# Substitutions in a nanobody against a RidA family protein

Target, a RidA family protein from Pseudomonadota: MSTTLRKIGGSARFSAIASHGGQVHLAGQVSQLKDGDIIAQSDDVFAKVDALLAEAGTDRGQIISVQVWLSDMGDYAGFNQAWDSWVSGIAPPTRVCVEARLAQPFYKVELLVIAAAPVEALAG

Starting nanobody binder, numbered sequentially along its chain: EVQLVESGGGLVQPGRSLTLSCAASGFFSRIRMVGWYRQAPGKQRELVAAIFGEKTNYADSVKGRFTISRDNAKNSIYLQMNSLRPEDTALYYCAAFDLSLLIFYWGQGTQVTVSS

Predicted starting complex, target first:
């Protein structure tokens, strides 16, 4: 298990990925699809999470917890449709899903993800 | 702005091969992750293959049959698809992920149809 704090990507404002002590923390993920419905935006966010997890040497099967913010709880059923497909075939992570006003008016969903870092990924 | 343009899709018989190409413009040094995704009718878009740094990742359904490569001199990303099966039928998208901006850039997609 690595004792080194690593921070990868992002900008001067925040890191995209931080890892320490067997955990990987991702920056909050939103979708830039201005005209996307909740399913399109959710699928975009899931792809971004998958890409960040792969960069960190892990995968969605290793996710510990997900915080979900929806701009409109009327999108809960649509979000769950996309979510259920995304977690199909794995034991799903813990999850909270609540309503919040997001940083841009067109964001329909934001995810905050914490995952485990597999031992093989840390050996490299 | 990064623009991605796919080519090489088409109708092929099962067991045959295709090579997909993706021409990139506006690529910057901070683009570490490139890949191919696909979306079959009625299904979610799924990762097929990706390059991140010196590592590659493949969907289990394509391991041993598909190979992703990147040619930085030509700003191009390729997907060699061998032993194609009907279940590989999908719209294939080239993608690049900017780790600084946390944005995916997507092409318009190229259709691959595997049918006898």
């Amino acid at each position: 298990m690595s004792t080194t704090l690593r921070k990868i990507g992002g900008s001067a404002r925040f890191s995209a990925i931080a890892s320490h002590g067997g955990q990987v923390h991702l920056a909050g993920q939103v979708s830039q699809l201005k005209d996307g419905d909740i399913i399109a935006q959710s699928d975009d966010v899931f792809a971004k999470v998958d890409a960040l997890l792969a960069e960190a040497g892990t995968d969605r099967g290793q996710i510990i917890s997900v915080q979900v913010w929806l701009s409109d709880m009327g999108d809960y059923a649509g979000f769950n449709q996309a979510w259920d497909s995304w977690v199909s075939g794995i034991a799903p992570p813990t999850r909270v899903c609540v309503e919040a006003r997001l940083a841009q008016p067109f964001y329909k969903v934001e995810l905050l993800v914490i995952a485990a870092a597999p031992v093989e990924a840390l050996a490299g | 702005e990064v623009q991605l343009v796919e080519s090489g899709g088409g109708l092929v018989q099962p067991g045959r091969s295709l090579t997909l190409s993706c021409a990139a413009s506006g690529f910057f040094s901070r683009i570490r992750m490139v890949g191919w995704y696909r979306q079959a009718p009625g299904k979610q878009r799924e990762l097929v293959a990706a390059i991140f740094g010196e590592k590659t990742n493949y969907a289990d359904s394509v391991k041993g049959r598909f190979t992703i490569s990147r040619d930085n001199a030509k700003n191009s990303i390729y997907l060699q698809m061998n032993s194609l099966r009907p279940e590989d039928t999908a719209l294939y998208y080239c993608a690049a992920f900017d780790l600084s901006l946390l944005i995916f850039y997507w092409g318009q997609g190229t259709q691959v149809t595997v049918s006898s």

Every structure and binding effect described here is computed rather than measured.

## Design 1: Arg32→Ser and Leu99→Phe

The starting binder serves as the first reference. Its Arg32, in CDR1, forms a salt bridge with target Glu55, a helix residue. Its Leu99, in CDR3, rests against target Gly9 and Glu55 and makes a backbone-to-backbone hydrogen bond with target Gly10.

As a result of Arg32→Ser and Leu99→Phe, predicted affinity decreases sharply. The variant has no reliable placement on the target. Losing the charge pair, crowding the target's glycine loop with a ring, or both could be responsible.

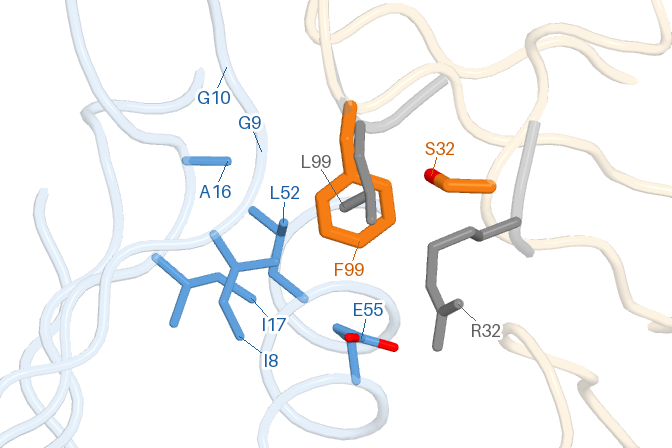
Arg32→Ser and Leu99→Phe near target Gly9, Gly10 and Glu55, with old side chains gray, new ones orange and target residues blue. In every panel, a dashed line is a polar contact in that particular model; a bond that most other predictions lack is treated as absent in the text.

## Design 2: Ser100→Glu

Binder Ser100, in CDR3, only grazes target Gly10 and Ser11. Ser100→Glu leaves the predicted hold on the target about as it was, and the reference stays. Glutamate brushes the same two loop residues, apparently finding no partner for its charge.

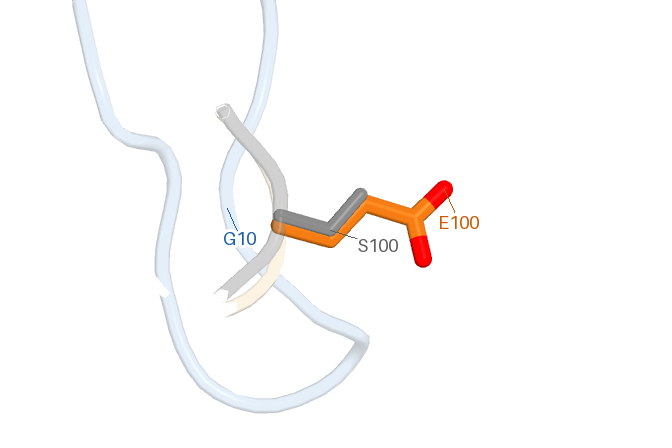
Ser100→Glu beside target Gly10.

## Design 3: Arg32→Lys

Lysine keeps the positive charge with which binder Arg32 pairs with target Glu55. The Arg32→Lys variant is predicted to be a worse binder than the reference, and its bound position is uncertain. Charge alone seems insufficient. Arginine reaches farther, and its flat guanidinium group can engage both oxygens of a carboxylate.

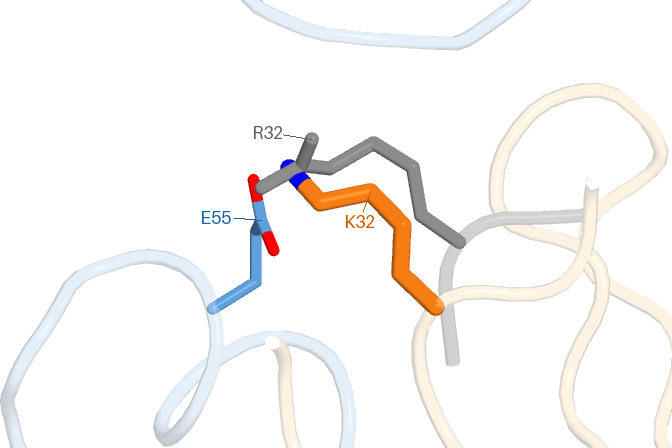
Arg32→Lys beside target Glu55.

## Design 4: Arg32→Asn

A short, neutral amide replaces the binder arginine that lies against target Glu55. With Arg32→Asn on the binder, predicted binding is down from the reference. No dependable complex emerges, but asparagine plausibly lacks the reach for this contact, and it cannot form a salt bridge.

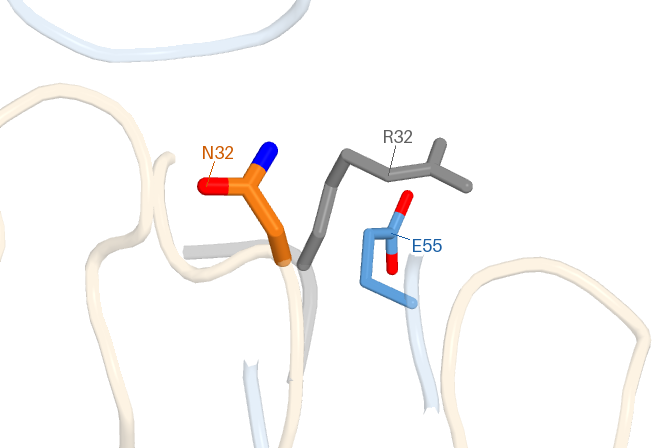
Arg32→Asn near target Glu55, with the variant overlaid on the reference pose.

## Design 5: Phe97→Val and Phe104→Tyr

Two CDR3 rings lie along a target helix: binder Phe97 against target Lys48, Ala51 and Leu52, and binder Phe104 against target Ala47, Lys48 and Ala51.

The computed effect of Phe97→Val with Phe104→Tyr is strongly unfavorable for binding. The new contacts cannot be assigned with confidence. Valine may leave a gap in the nonpolar packing, or the tyrosine hydroxyl may fit poorly; this design cannot separate the two.

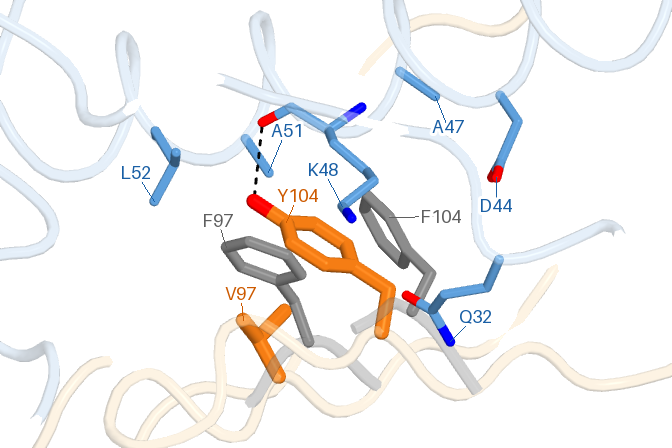
Phe97→Val and Phe104→Tyr with target Ala47, Lys48, Ala51 and Leu52.

## Design 6: Leu99→His and Ser100→Tyr

Binder Leu99 contacts target Gly9, Gly10 and Glu55, while its neighbor Ser100 skims target Gly10 and Ser11. As a result of Leu99→His and Ser100→Tyr, predicted affinity falls steeply, and the binder finds no convincing position. Leucine has more contacts to lose, which makes its replacement the likelier cause, though neither substitution is isolated here.

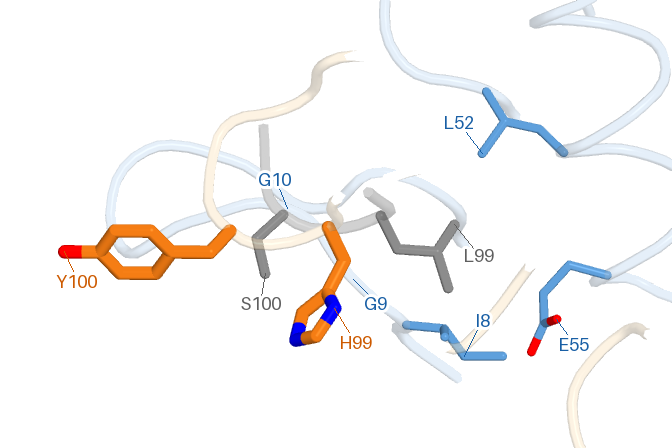
Leu99→His and Ser100→Tyr near target Gly9, Gly10 and Glu55, with the variant overlaid on the reference pose.

## Design 7: Leu99→Val

Valine keeps binder position 99 aliphatic where leucine meets target Gly9 and Glu55. Leu99→Val leaves the modelled hold looser than that of the reference, with the bound geometry unresolved. Being nonpolar is apparently not enough: valine is shorter and branches next to the backbone, so it may not fill the same space.

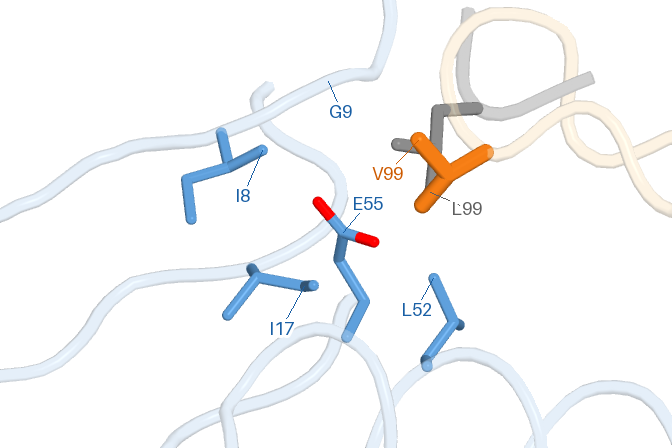
Leu99→Val with target Ile8, Gly9, Ile17, Leu52 and Glu55.

## Design 8: Met33→Tyr

Binder Met33, in CDR1, sits on target Ala51. The Met33→Tyr variant is predicted to be a far better binder than the reference, and it becomes the new reference.

Tyrosine still rests on target Ala51. Elsewhere, binder Leu99 loses its contact with target Glu55, and binder Leu102 its contact with target Phe14, so the contacts do not explain the gain. Possibly a broad, rigid ring covers the helix surface around a small alanine better than flexible methionine does.

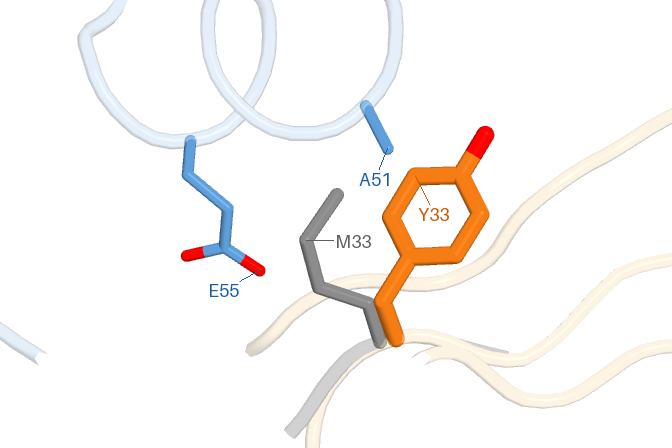
Met33→Tyr with target Ala51 and Glu55.

## Design 9: Leu99→His

In the Tyr33 reference, binder Leu99 touches target Gly9 and keeps its backbone hydrogen bond to target Gly10. With Leu99→His alone, predicted binding is far down, and no trustworthy pose results. A polar, flat imidazole seems a poor replacement for leucine here. This substitution could account for the loss in design 6 without any contribution from Ser100→Tyr.

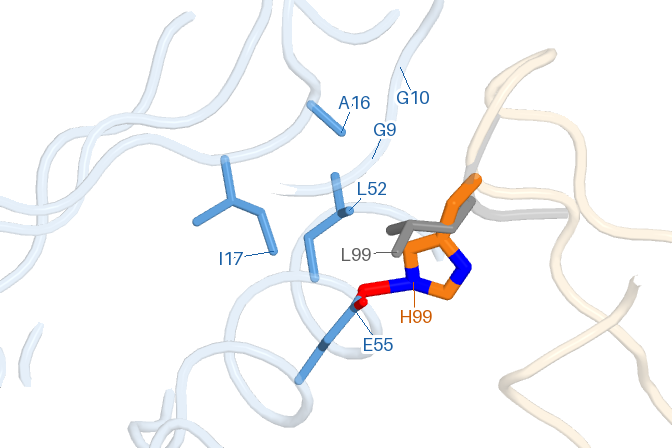
Leu99→His with target Gly9, Gly10, Ile17 and Leu52.

## Design 10: Gly53→Glu and Ser100→Glu

Binder Gly53, in CDR2, has no persistent target contact, and binder Ser100 lightly touches target Gly10 and Ser11. The computed effect of placing glutamate at both positions is strongly unfavorable for binding.

The complex is too uncertain to supply an explanation. Since Ser100→Glu is neutral in the starting binder, suspicion falls on Gly53→Glu. The loop may need glycine's backbone freedom, or the added negative charge may be unwelcome near an acidic part of the target.

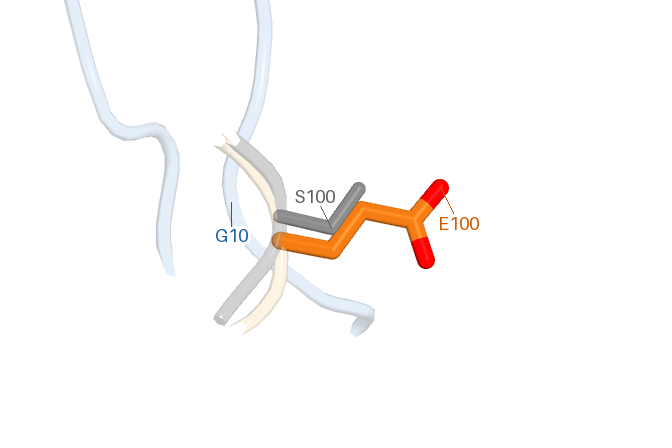
The Ser100→Glu substitution of this pair, beside target Gly10.

## Design 11: Phe104→Met

Binder Phe104 covers target Ala47, Lys48 and Ala51. As a result of Phe104→Met, predicted affinity increases, and the reference now carries Tyr33 and Met104.

Methionine keeps target Ala47 and Lys48 but gives up Ala51. Other contacts appear: binder Tyr33 reaches target Ala54, binder framework residue Tyr37 meets target Ala47, and binder Leu99 regains target Glu55. A slimmer, more flexible side chain may let the surrounding residues settle closer to the helix.

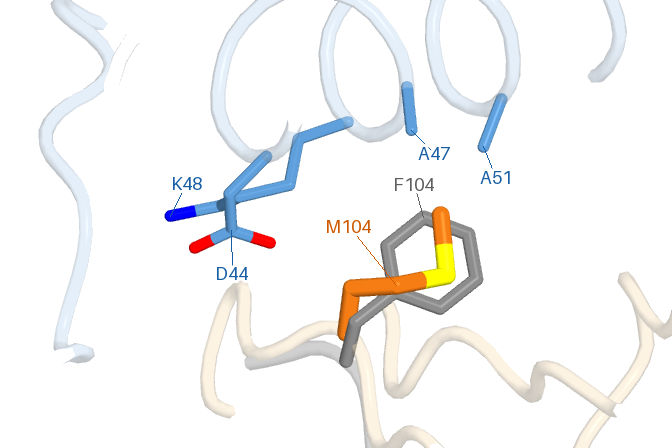
Phe104→Met with target Asp44, Ala47, Lys48 and Ala51.

## Design 12: Ser100→Gly

This substitution removes the side chain of binder Ser100, a residue in marginal contact with target Gly10 and Ser11. Ser100→Gly leaves the predicted hold essentially unchanged and is not kept. Glycine makes the same faint contacts, suggesting that the serine hydroxyl contributes little.

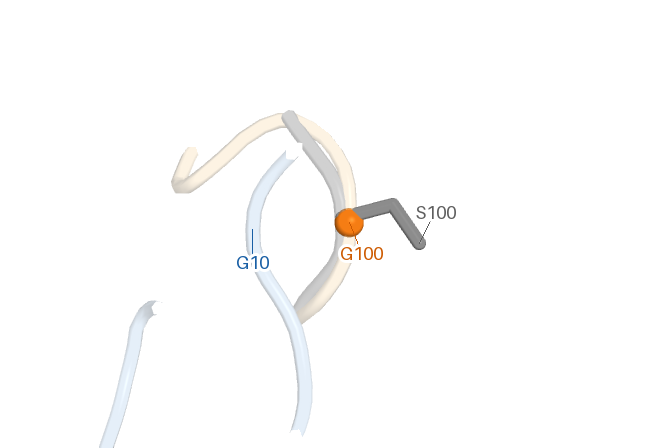
Ser100→Gly beside target Gly10.

## Design 13: Tyr33→Val and Ile103→Ser

Binder Tyr33 spans target Ala51 and Ala54, while binder Ile103, in CDR3, just brushes target Gln32 and Lys48. The variant with Tyr33→Val and Ile103→Ser is predicted to be a far worse binder than the reference.

Valine retains only target Ala51, and serine makes no lasting contact. Reduced coverage of the helix would agree with design 8, but removing the nonpolar isoleucine may also matter.

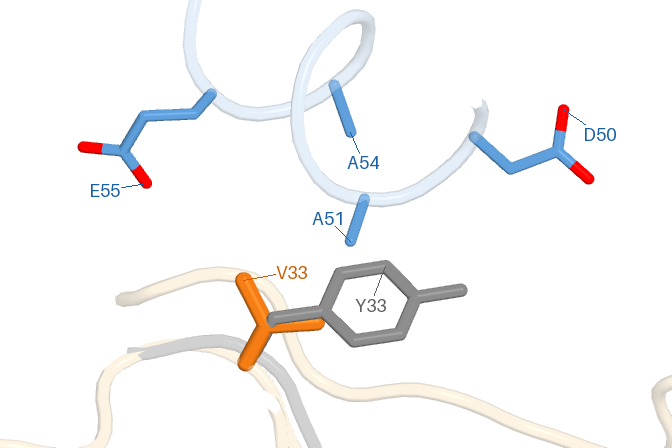
The Tyr33→Val substitution of this pair, with target Asp50, Ala51, Ala54 and Glu55.

## Design 14: Phe52→Val and Ser100→Tyr

Binder Phe52, in CDR2, leans on target Ala54, and binder Ser100 still only skims target Gly10 and Ser11. With Phe52→Val and Ser100→Tyr, predicted binding is up. Both join Tyr33 and Met104 in the reference.

Valine contacts target Ala54 and Glu55, and tyrosine lies against target Gly9, although binder Leu102 loses target Leu52. The smaller valine may fit the helix more closely, and glycine's exposed backbone offers a surface for an aromatic ring. Either substitution, or both, could supply the gain.

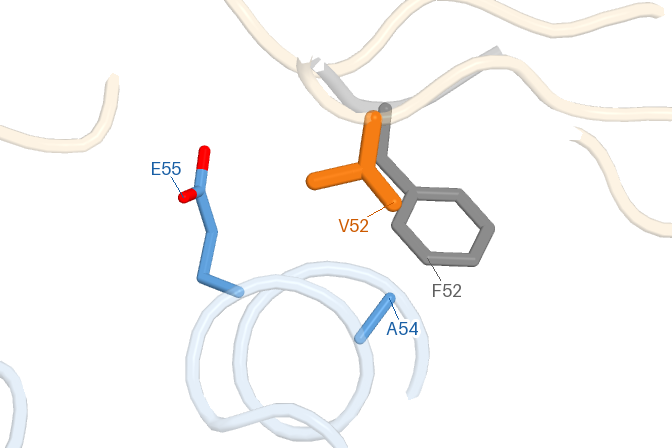
The Phe52→Val substitution of this pair, with target Ala54 and Glu55.

## Design 15: Ile103→Val

In this reference, binder Ile103 packs against target Gln32. The computed effect of Ile103→Val is roughly neutral for binding, so isoleucine stays. Valine only grazes target Gln32 and Lys48, which suggests that the closer contact made by isoleucine's extra carbon is worth little.

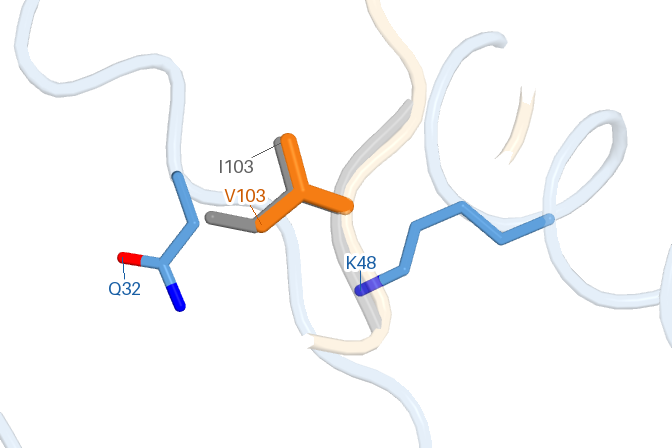
Ile103→Val with target Gln32 and Lys48.

## Design 16: Arg32→Tyr

Binder Arg32 both lies against target Glu55 and pairs with its charge. As a result of Arg32→Tyr, predicted affinity decreases.

Tyrosine preserves the packing but not the salt bridge, and binder Leu102 regains target Leu52. Bulk without charge therefore seems inadequate, much as lysine's charge without arginine's shape does in design 3.

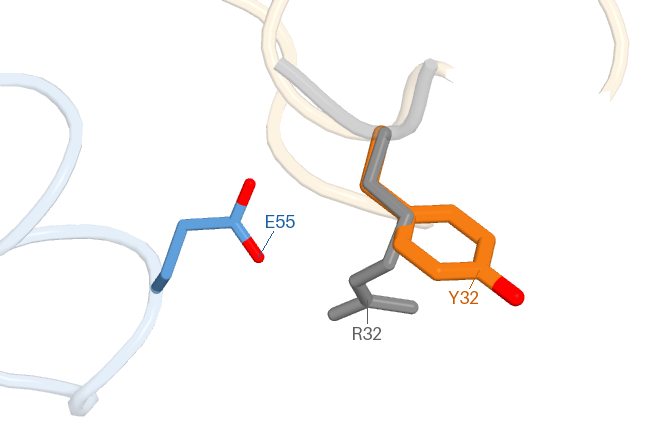
Arg32→Tyr beside target Glu55.

## Design 17: Leu102→Gln

Binder Leu102, in CDR3, nestles against target Phe14 and Ala16 and makes a backbone hydrogen bond to target Lys48. Leu102→Gln leaves the modelled hold much looser than that of the reference.

Glutamine keeps that bond and target Ala16 but loses target Phe14. Binder framework residue Gln44 also loses a hydrogen bond to target Asp43. The likely cost is placing an amide, which is better solvated in water, against nonpolar side chains.

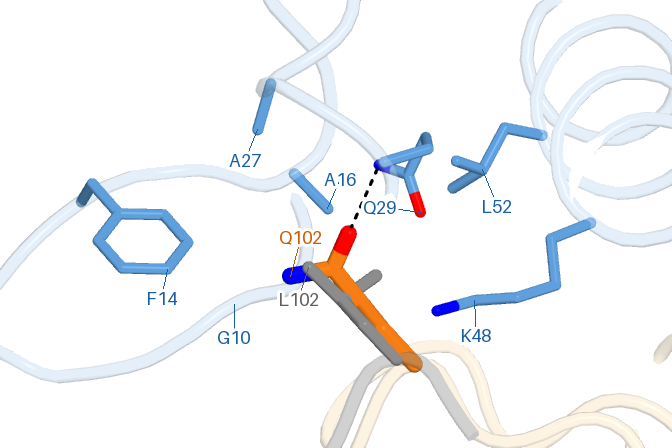
Leu102→Gln with target Phe14, Ala16, Lys48 and Leu52.

## Design 18: Arg32→Thr and Leu102→Asp

These substitutions alter binder Arg32, the partner of target Glu55, and binder Leu102, which contacts target Phe14, Ala16 and Lys48. The variant is predicted to be a far worse binder than the reference.

Threonine scarcely reaches target Glu55. Aspartate forms a salt bridge with target Lys48 but loses leucine's packing and backbone hydrogen bond. The new charge pair apparently cannot repay these losses, though the share of each substitution is unknown.

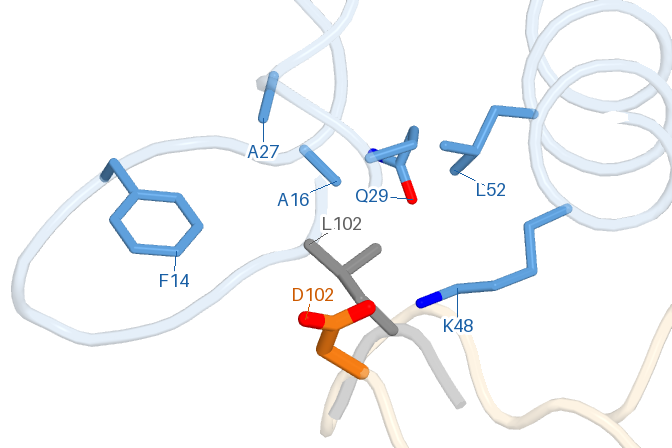
The Leu102→Asp substitution of this pair, with target Phe14, Ala16 and Lys48.

## Design 19: Leu99→Asn

Binder Leu99 rests on target Gly9 and Glu55, with its backbone bonded to that of target Gly10. With the similarly sized but polar asparagine in its place, predicted binding is down from the reference.

The backbone hydrogen bond survives, but the packing disappears. Binder Leu102 also trades target Ala16 for target Leu52. Together with the valine and histidine designs, this suggests that position 99 needs both leucine's shape and its nonpolar character.

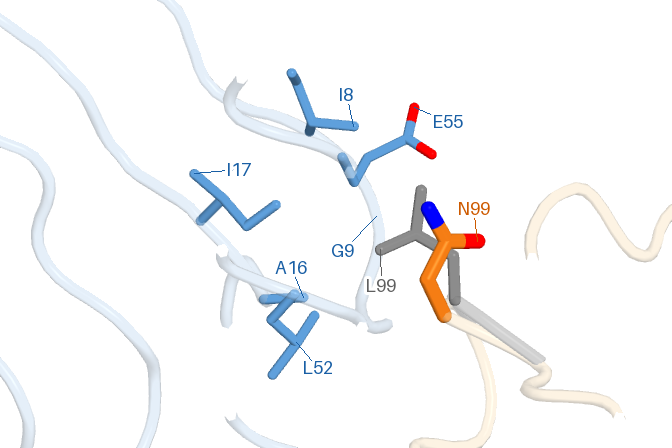
Leu99→Asn with target Gly9, Ala16, Leu52 and Glu55.

## The final reference

The best design overall is design 14, which carries Met33→Tyr, Phe52→Val, Ser100→Tyr and Phe104→Met. It is predicted to bind far better than the starting nanobody, and its interface is modelled with confidence.

Final sequence: EVQLVESGGGLVQPGRSLTLSCAASGFFSRIRYVGWYRQAPGKQRELVAAIVGEKTNYADSVKGRFTISRDNAKNSIYLQMNSLRPEDTALYYCAAFDLYLLIMYWGQGTQVTVSS

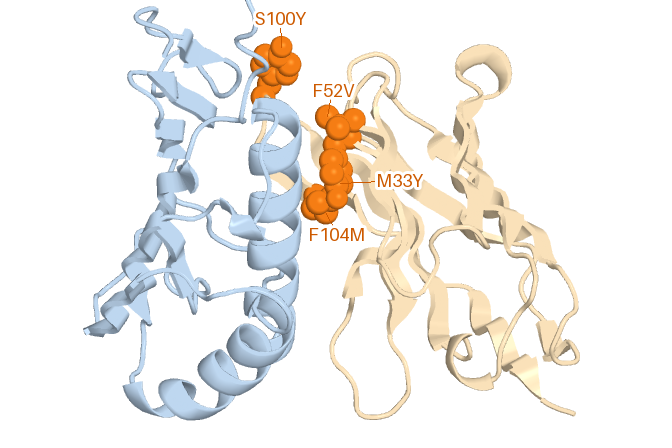
The whole final complex, with the target pale blue, the binder pale orange and the side chains that differ from the start as orange spheres.

## What the predictions favor against this target

The predictions favor a binder that covers the target helix from Ala47 to Glu55 with mostly nonpolar side chains and pairs target Glu55 with arginine at binder position 32. Lysine, asparagine and tyrosine each fall short there. Binder Tyr33, over target Ala51 and Ala54, gives the largest predicted gain from a single substitution. Bigger is not always preferred, since methionine outperforms phenylalanine at binder position 104. Binder Phe97 and Val52 also line this helix, though both positions are tested only in paired substitutions.

In CDR3, the predictions favor leucine at position 99, against target Gly9 and Glu55, and at position 102, against target Phe14 and Ala16, each with its backbone hydrogen bond. Binder position 100 is permissive, with tyrosine adding contact to target Gly9, and position 103 accepts isoleucine or valine.

The binder's framework contributes modelled contacts that no substitution tests. Its Tyr37 and Trp106 rest on target Ala47, its Trp106 hydrogen-bonds to target Asp44, and its Gln44 hydrogen-bonds to target Asp43 and Gln81.

The changes to avoid, by these predictions, are replacing binder Arg32, shortening binder Leu99, and putting polar side chains at binder positions 99 or 102. On the weaker evidence of paired substitutions, valine at binder positions 33 or 97 and glutamate in place of binder Gly53 are also disfavored.